Designing a minibinder against an anti-sigma factor antagonist

The target is an anti-sigma factor antagonist.

Target sequence: MHVAQHGQVCLITVRGEMDYDDAEAFQAAWDAADRAALPTTAVDLTQVTFGDSMLLGALLNARRRHEADGRDLILVGPLQPAVTRLLAVTGMHDYFTIADTGPAPIS

Starting binder sequence: PSEEEVRELERFMEEVEERLVRKWGKPLGFKIISAAQRALLRSNTISEAIRKVEESVSDPDIREEMIEIVLAKAAVYRKFGGPPFLKLENQ

Predicted structure:
């Protein structure tokens, strides 16, 4: 899990399966984004192959924190099927801003 | 979803976490929740999810807990997201 600054964007990059074993590292990344206080945080989920309720809960909490601070939170896609399914079954897909950076000839 | 629906889902997730941690302790309680979630999200029906739990979990107390979590999550997801397994068919 990696946190980097690119201009006015704080980029959090996550890879592989996300479950409760990853909760502390993920929270540390969100705390770093809050400390950077940049106007936009982007979390790159394109390489995430699975997410459980910890992933969803962390994203919801992060959205609440960003909204409170007047900062924007963007999920970077395309999302892999397992992550899309997590958002779809919980009804949360449209609750987030998702930016698709894939092959984009159809964007 | 409405802000009320989002908070209801968050409260449900927190209640499951608190119950499992209280009963099983923090490391094991979270592992049980995560395993139950994996079975649910990788299945097209509730019966398939339950079968996955029965095939992979030999401890009867943990198996029963995971089945209860699968059923509780499925009921809540149906309320907020619609029929989750029918909506997510790949065909």
């Amino acid at each position: 899990m990696h946190v980097a600054q690119h201009g006015q964007v704080c980029l959090i990059t996550v890879r592989g399966e996300m479950d409760y074993d990853d909760a502390e590292a993920f929270q540390a990344a969100w705390d770093a984004a809050d400390r950077a206080a940049l106007p936009t945080t982007a979390v790159d989920l394109t390489q995430v192959t699975f997410g459980d309720s910890m992933l969803l809960g962390a994203l919801l909490n992060a959205r609440r924190r960003h909204e409170a601070d007047g900062r924007d939170l963007i999920l970077v896609g395309p999302l892999q099927p397992a992550v899309t399914r997590l958002l779809a079954v919980t009804g949360m897909h449209d609750y987030f801003t998702i930016a698709d950076t894939g092959p984009a000839p159809i964007s | 979803p409405s802000e009320e629906e989002v908070r209801e889902l968050e409260r449900f997730m927190e209640e499951v976490e608190e119950r499992l941690v209280r009963k099983w302790g923090k490391p094991l309680g979270f592992k049980i929740i995560s395993a139950a979630q994996r079975a649910l999200l990788r299945s097209n029906t509730i019966s398939e999810a339950i079968r996955k739990v029965e095939e992979s979990v030999s401890d009867p107390d943990i198996r029963e807990e995971m089945i209860e979590i699968v059923l509780a999550k499925a009921a809540v997801y149906r309320k907020f997201g619609g029929p989750p397994f029918l909506k997510l068919e790949n065909q």

All structures and binding changes described here are computed predictions, and none has been checked by experiment.

Design 1. What does Phe30 to Glu, in the binder's second helix, do to binding? Result: It is expected to hurt. Glutamate lies against target Tyr20, as the phenylalanine does, but binder Glu17 loses its hydrogen bond to that tyrosine, which may be the cost. The starting binder remains the current lead.

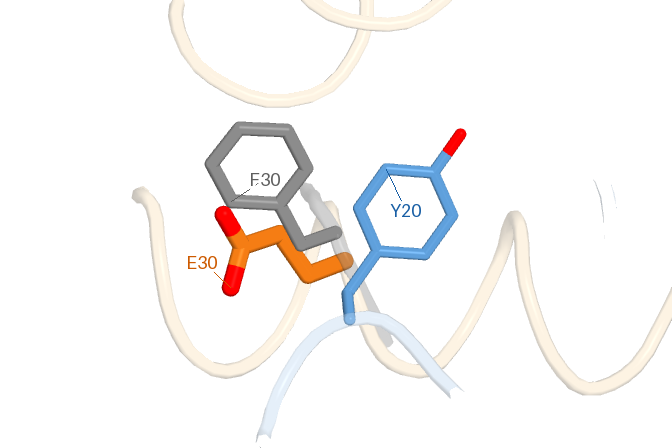
Phe30 to Glu beside target Tyr20, with the old side chain gray, the new one orange and the target blue. These views use one predicted model apiece and draw its polar contacts as dashes; some don't hold up in repeat predictions, and the text doesn't count them.

Design 2. What if Phe30 to Glu comes with Met13 to Arg in the first helix and Asn44 to Lys in a loop? Result: The predicted effect is strongly negative. In the current lead, Met13 grazes target Ser53, Leu56, Gly57 and Leu60, and Asn44 brushes target Arg85. Positive charges may suit neither spot, but the variant has no reliable bound model, and no single substitution can be blamed.

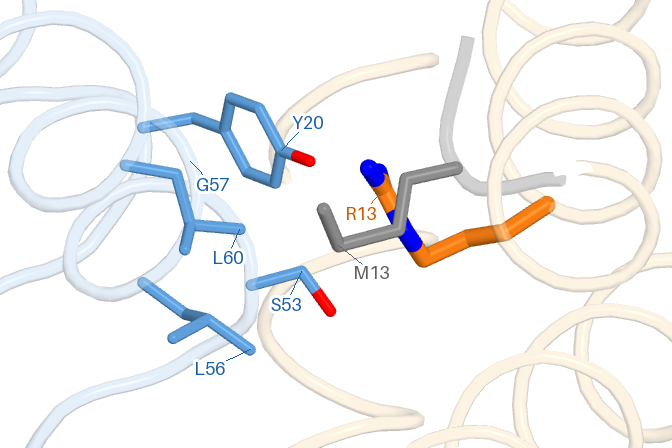
Met13 to Arg, overlaid on the earlier pose, near target Ser53, Leu56, Gly57 and Leu60.

Design 3. How does Gln37 to Val, in the second helix, fare? Result: This substitution is expected to hurt. A polar amide gives way to a short, branched hydrocarbon, yet both rest against target Asp52, so the contacts leave the loss unexplained.

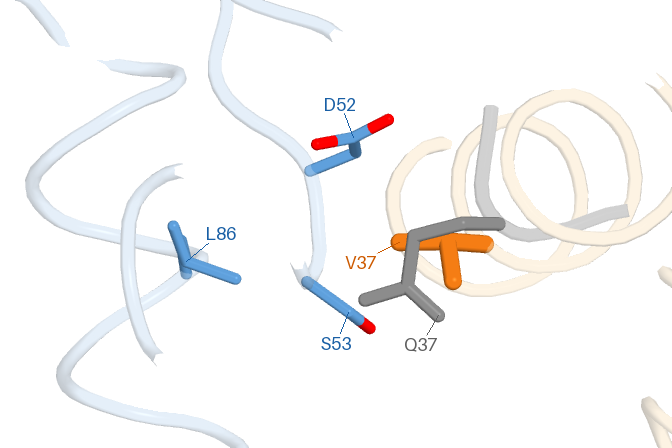
Gln37 to Val with target Asp52, Ser53 and Leu86.

Design 4. What about Ala74 to Gly and Phe80 to Ile in the fourth helix, plus Gln91 to Asn at the tail? Result: Together they are expected to help, and this becomes the current lead. Ile80 settles against target Thr90, which the phenylalanine only skims, while binder positions 74 and 91 make no lasting contact before or after. Binder Ser34 gains contact with target Asp19 and a hydrogen bond to the Tyr20 backbone. Binder Gln37 now bonds to the backbone of target Ser53, though binder Lys73 loses its bond to that serine. The credit belongs to the set.

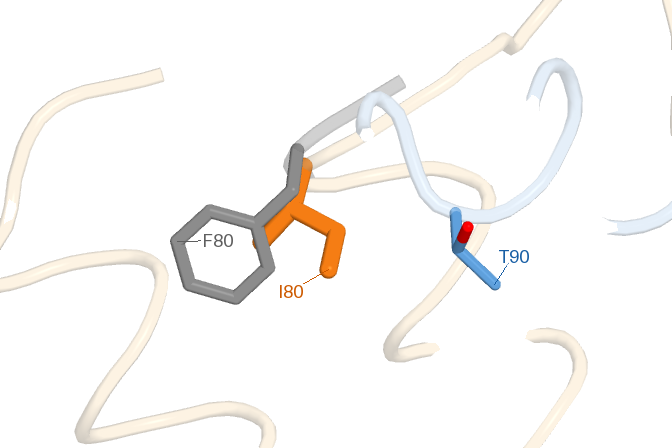
Phe80 to Ile beside target Thr90.

Design 5. How does Phe30 to Glu behave in this background? Result: Its predicted effect is negative. Contact with target Tyr20 survives, but binder Ser34 gives up its new interactions with target Asp19 and the Tyr20 backbone, so the cost may again be indirect.

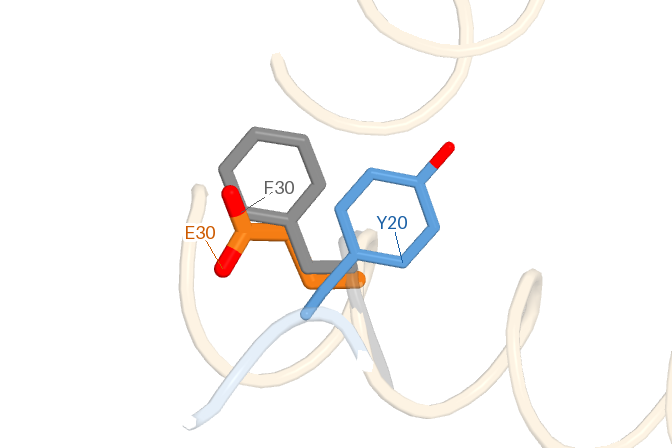
Phe30 to Glu next to target Tyr20.

Design 6. What happens with Glu10 to Tyr, in the first helix? Result: It is expected to hurt badly. The glutamate lies against target Leu60 and forms a salt bridge with Arg64. The variant cannot be placed with confidence, but a neutral tyrosine cannot supply that charge pairing, which is a plausible cause.

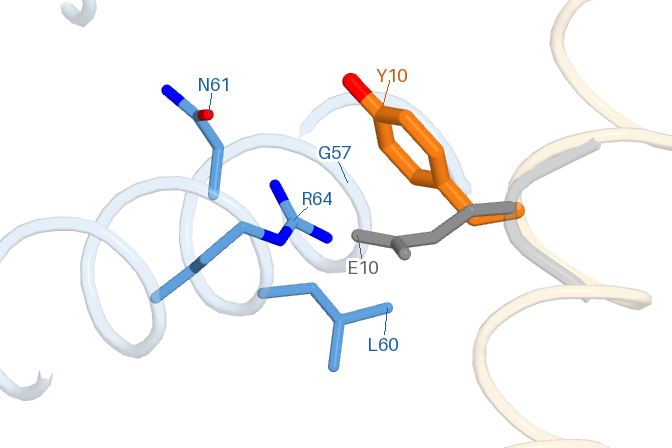
Glu10 to Tyr, overlaid on the earlier pose, with target Gly57, Leu60, Asn61 and Arg64.

Design 7. What does Gln37 to Asp do? Result: The predicted effect is positive, and Asp37 joins the current lead. Like glutamine, it touches target Asp52 and hydrogen bonds to the backbone and side chain of Ser53. Binder Lys73 regains its bond to Ser53, while binder Val6 leaves target Leu60 and binder Ser34 releases target Asp19 and Tyr20. A charged carboxylate may accept hydrogen bonds from Ser53 well enough to outweigh repulsion from nearby Asp52.

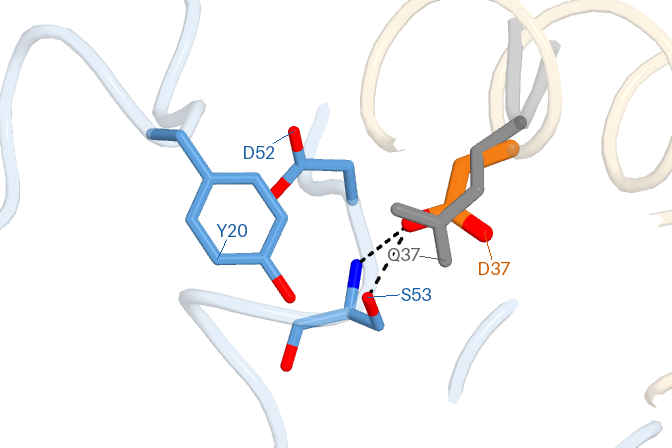
Gln37 to Asp with target Tyr20, Asp52 and Ser53.

Design 8. How does Val6 to Leu, in the first helix, affect binding? Result: It is expected to hurt a great deal. Leucine keeps valine's contacts with target Met92 and Tyr95 and reaches Leu60 too. Nearby, binder Pro1 gains contacts, and binder Glu3 trades its hold on Tyr95 for a salt bridge with target Arg63. The extra bulk may unsettle this end of the helix despite the added contact.

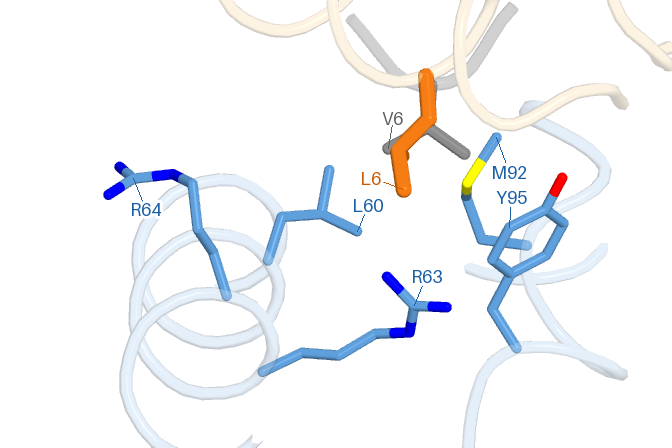
Val6 to Leu among target Leu60, Arg63, Arg64, Met92 and Tyr95.

Design 9. What about Glu17 to Tyr, in the binder's first helix? Result: The predicted effect is negative. The new ring still meets target Tyr20, but the glutamate's hydrogen bond to it disappears, as does a salt bridge from binder Lys31 to target Asp21. Packing apparently does not replace these polar links.

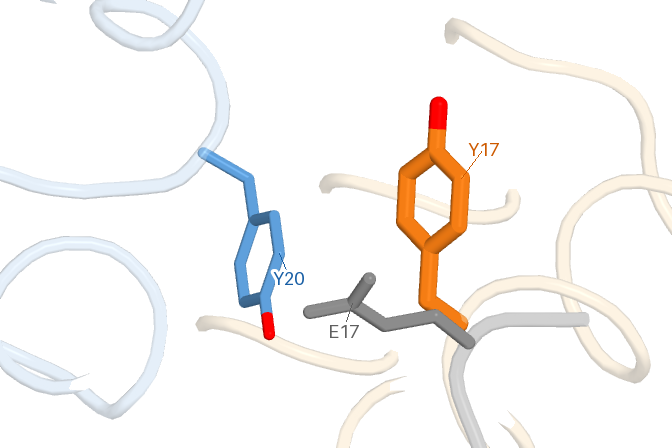
Binder Glu17 to Tyr beside target Tyr20.

Design 10. What comes of combining Asp37 to Ala, Leu41 to Thr and Ile80 to Glu? Result: The combination is expected to hurt severely. Ala37 lacks the hydrogen bonds to target Ser53. Thr41, in the second helix, keeps target Leu86 and adds a backbone bond to Arg85 but loses Phe50. Glu80 no longer holds against target Thr90. Any of these losses could contribute.

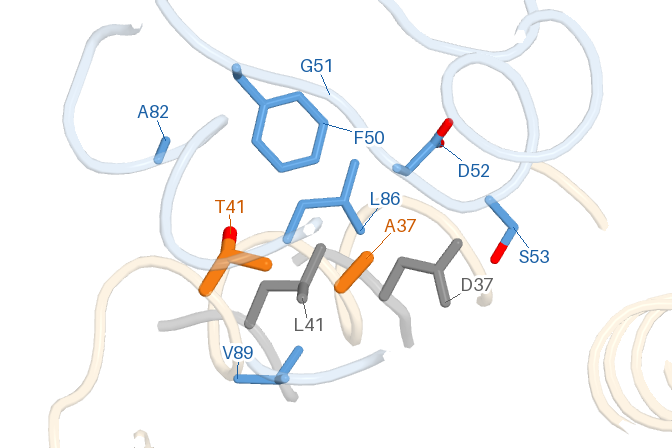
Leu41 to Thr and Asp37 to Ala with target Phe50, Asp52, Ser53 and Leu86.

Design 11. What does Glu10 to Phe do? Result: A large negative effect is predicted. The ring spreads across target Gly57, Leu60, Asn61 and Arg64, but the salt bridge to Arg64 is gone. Taken with the tyrosine variant, this suggests that charge matters more here than covered surface.

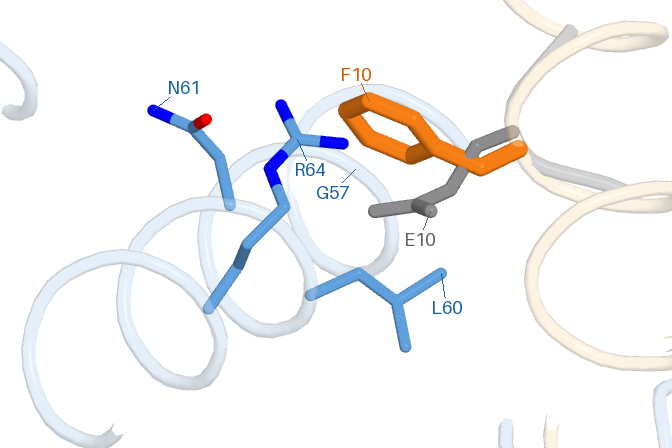
Glu10 to Phe with target Gly57, Leu60, Asn61 and Arg64.

Design 12. How do Glu10 to Trp, Met13 to Ala and Ile80 to Ser fare together? Result: They are expected to hurt greatly, and no trustworthy complex emerges. The substitutions remove the charge partner of target Arg64, shorten the methionine lying on target Ser53 and Leu56, and shrink the side chain on target Thr90. Their individual costs cannot be separated.

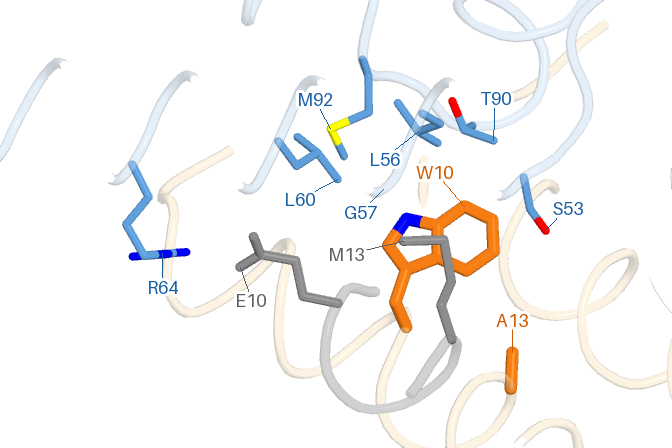
Glu10 to Trp and Met13 to Ala, overlaid on the earlier pose, near target Ser53, Leu56, Leu60 and Arg64.

Design 13. What about Pro1 to Tyr, Val6 to Phe and Arg7 to Ser, at the binder's N-terminal end? Result: The predicted effect is strongly negative. In the current lead, Pro1 and Val6 both nestle against target Met92 and Tyr95, while Arg7 has no stable partner. Aromatic rings might crowd this patch, although the variant's placement is too uncertain to tell.

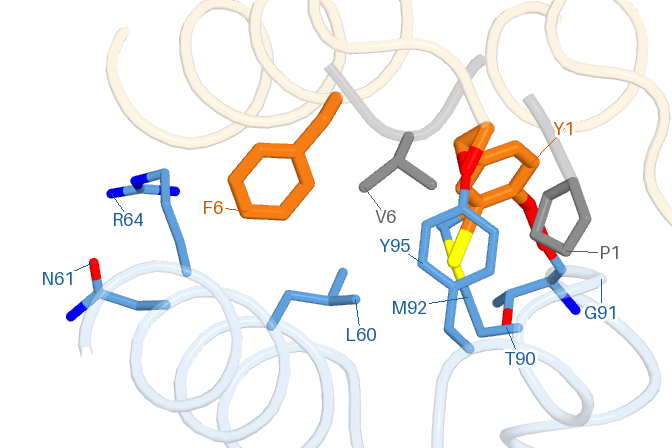
Pro1 to Tyr and Val6 to Phe near target Leu60, Met92 and Tyr95.

Design 14. What happens with Arg7 to Trp, Asp37 to Asn and Ile80 to His? Result: This set is expected to hurt. Trp7 gains contact with target Arg64, and Asn37 hydrogen bonds to target Asp52 and Ser53 without charge repulsion. However, the bond to the Ser53 backbone goes, His80 only skims target Thr90, and binder Ser34 shifts from target Asp52 to Asp19 and Tyr20. The losses seem to outweigh the gains.

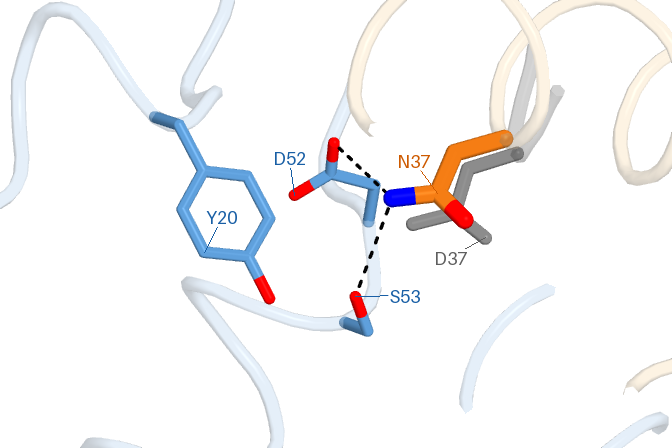
Asp37 to Asn with target Tyr20, Asp52 and Ser53.

Design 15. What does Phe30 to Leu do? Result: The predicted effect is roughly neutral, so the current lead stands. Leucine takes over the contact with target Tyr20, suggesting that an aromatic ring is unnecessary here.

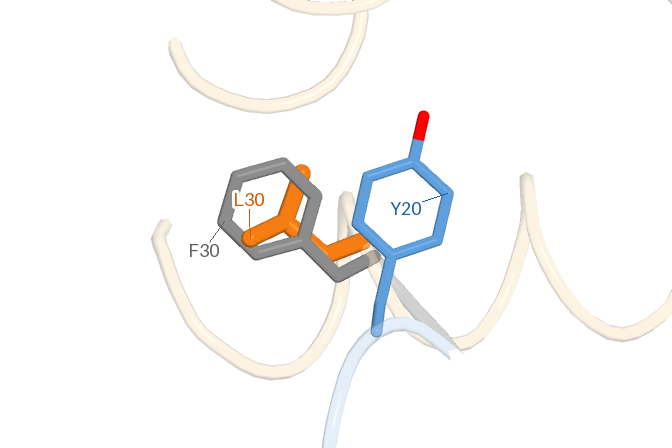
Phe30 to Leu beside target Tyr20.

Design 16. How does Phe30 to Glu fare in the current lead? Result: It is expected to help, and Glu30 is carried forward. Both side chains lie against target Tyr20, so the contacts do not explain the gain. The only sequence difference from design 5, where this substitution is predicted to hurt, is Asp37 in place of Gln. The value of Glu30 therefore appears to depend on a residue two helical turns away.

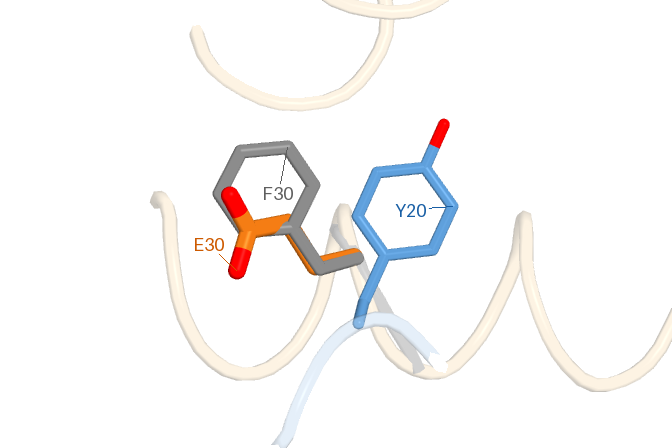
Phe30 to Glu alongside target Tyr20.

Design 17. What about Glu30 to Tyr and Ile33 to Leu in the second helix, with Phe85 to Arg in the binder's tail loop? Result: The predicted effect is negative. Positions 30 and 33 still touch target Tyr20, but the new arginine loses the phenylalanine's packing against target Ala88 and Val89 and its backbone bond to target Arg85. Hydrogen bonds appear elsewhere, while binder Glu17 loses its bond to Tyr20. A charged side chain may be a poor match for the nonpolar Ala88 and Val89, though this design does not isolate it.

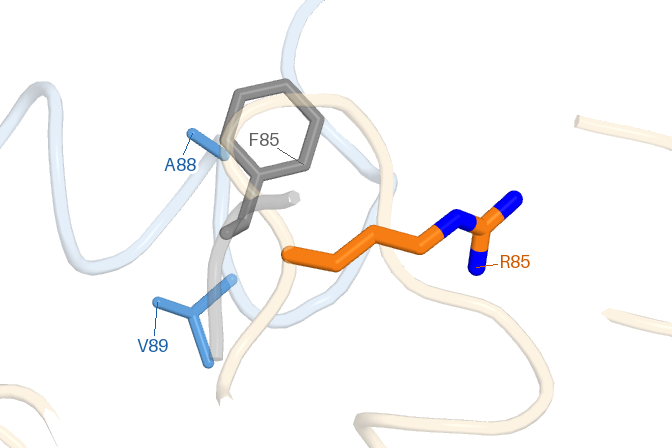
Binder Phe85 to Arg with target Ala88 and Val89.

Design 18. What follows from Val6 to Gly, Glu30 to Ser and, in the binder's tail, Leu86 to Met? Result: These are expected to hurt substantially. Without a side chain, Gly6 hardly reaches target Met92 and Tyr95. Ser30 still meets target Tyr20, and binder position 86 stays peripheral. Binder Glu17 loses its bond to Tyr20, and binder Arg42 its salt bridge to target Glu17. The missing valine is one plausible contributor.

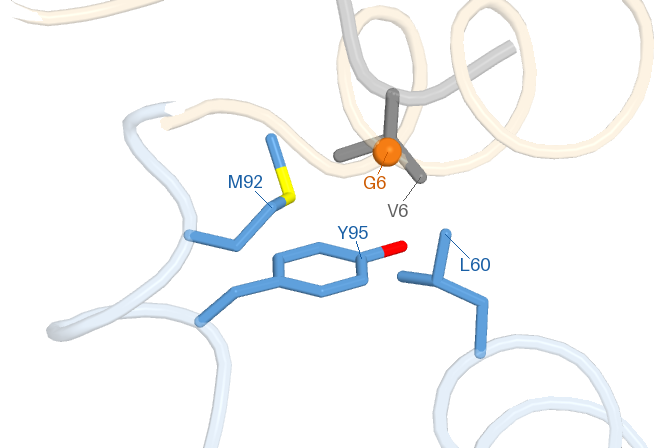
Val6 to Gly with target Leu60, Met92 and Tyr95.

Design 19. How does the binder fare with Glu17 to Asp, Glu30 to Tyr and Asp37 to Leu? Result: A strongly negative effect is predicted. Asp17 and Tyr30 preserve the contacts with target Tyr20, but the Leu37 side chain cannot hydrogen bond to target Ser53. Binder Arg38 and Arg42 lose salt bridges to target Asp19 and Glu17 respectively, and binder Leu41 leaves target Phe50. Together, the substitutions appear to loosen the second helix's grip.

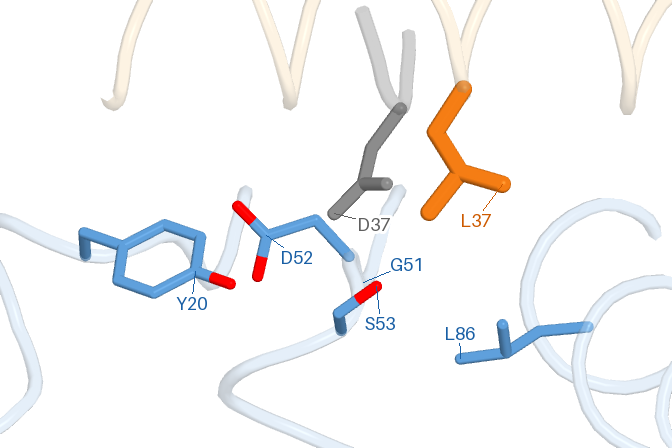
Asp37 to Leu near target Tyr20, Asp52, Ser53 and Leu86.

The best overall is design 16, which is predicted to bind far better than the start. It carries Phe30 to Glu, Gln37 to Asp, Ala74 to Gly, Phe80 to Ile and Gln91 to Asn, and its interface is modelled with confidence.

Final binder sequence: PSEEEVRELERFMEEVEERLVRKWGKPLGEKIISAADRALLRSNTISEAIRKVEESVSDPDIREEMIEIVLAKGAVYRKIGGPPFLKLENN

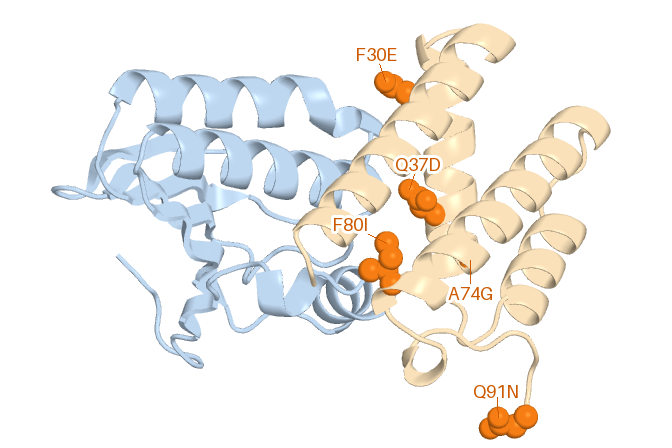
The whole final complex, with the target pale blue, the binder pale orange and the side chains that differ from the start as orange spheres.

So what does this target want from a binder? On the first helix, the predictions favor Glu10 opposite target Arg64, a hydrogen bonding acid at position 17 for target Tyr20, and a compact valine at position 6 against target Met92 and Tyr95. On the second helix, they favor Asp37 bonded to target Ser53, with Glu30 an advantage only once Asp37 is present. The best model also retains binder Leu41 against target Phe50 and Leu86, and binder Arg38 and Arg42 at the acidic patch of target Glu17 and Asp19. Binder Tyr77, Ile80 and Phe85 supply hydrophobic packing along target Ala88, Val89 and Thr90, though none is tested alone.

The predictions argue against aromatic rings at position 10, larger side chains or glycine at position 6, and nonpolar side chains at position 37. They favor keeping the polar partnerships intact over trading them for more contact surface.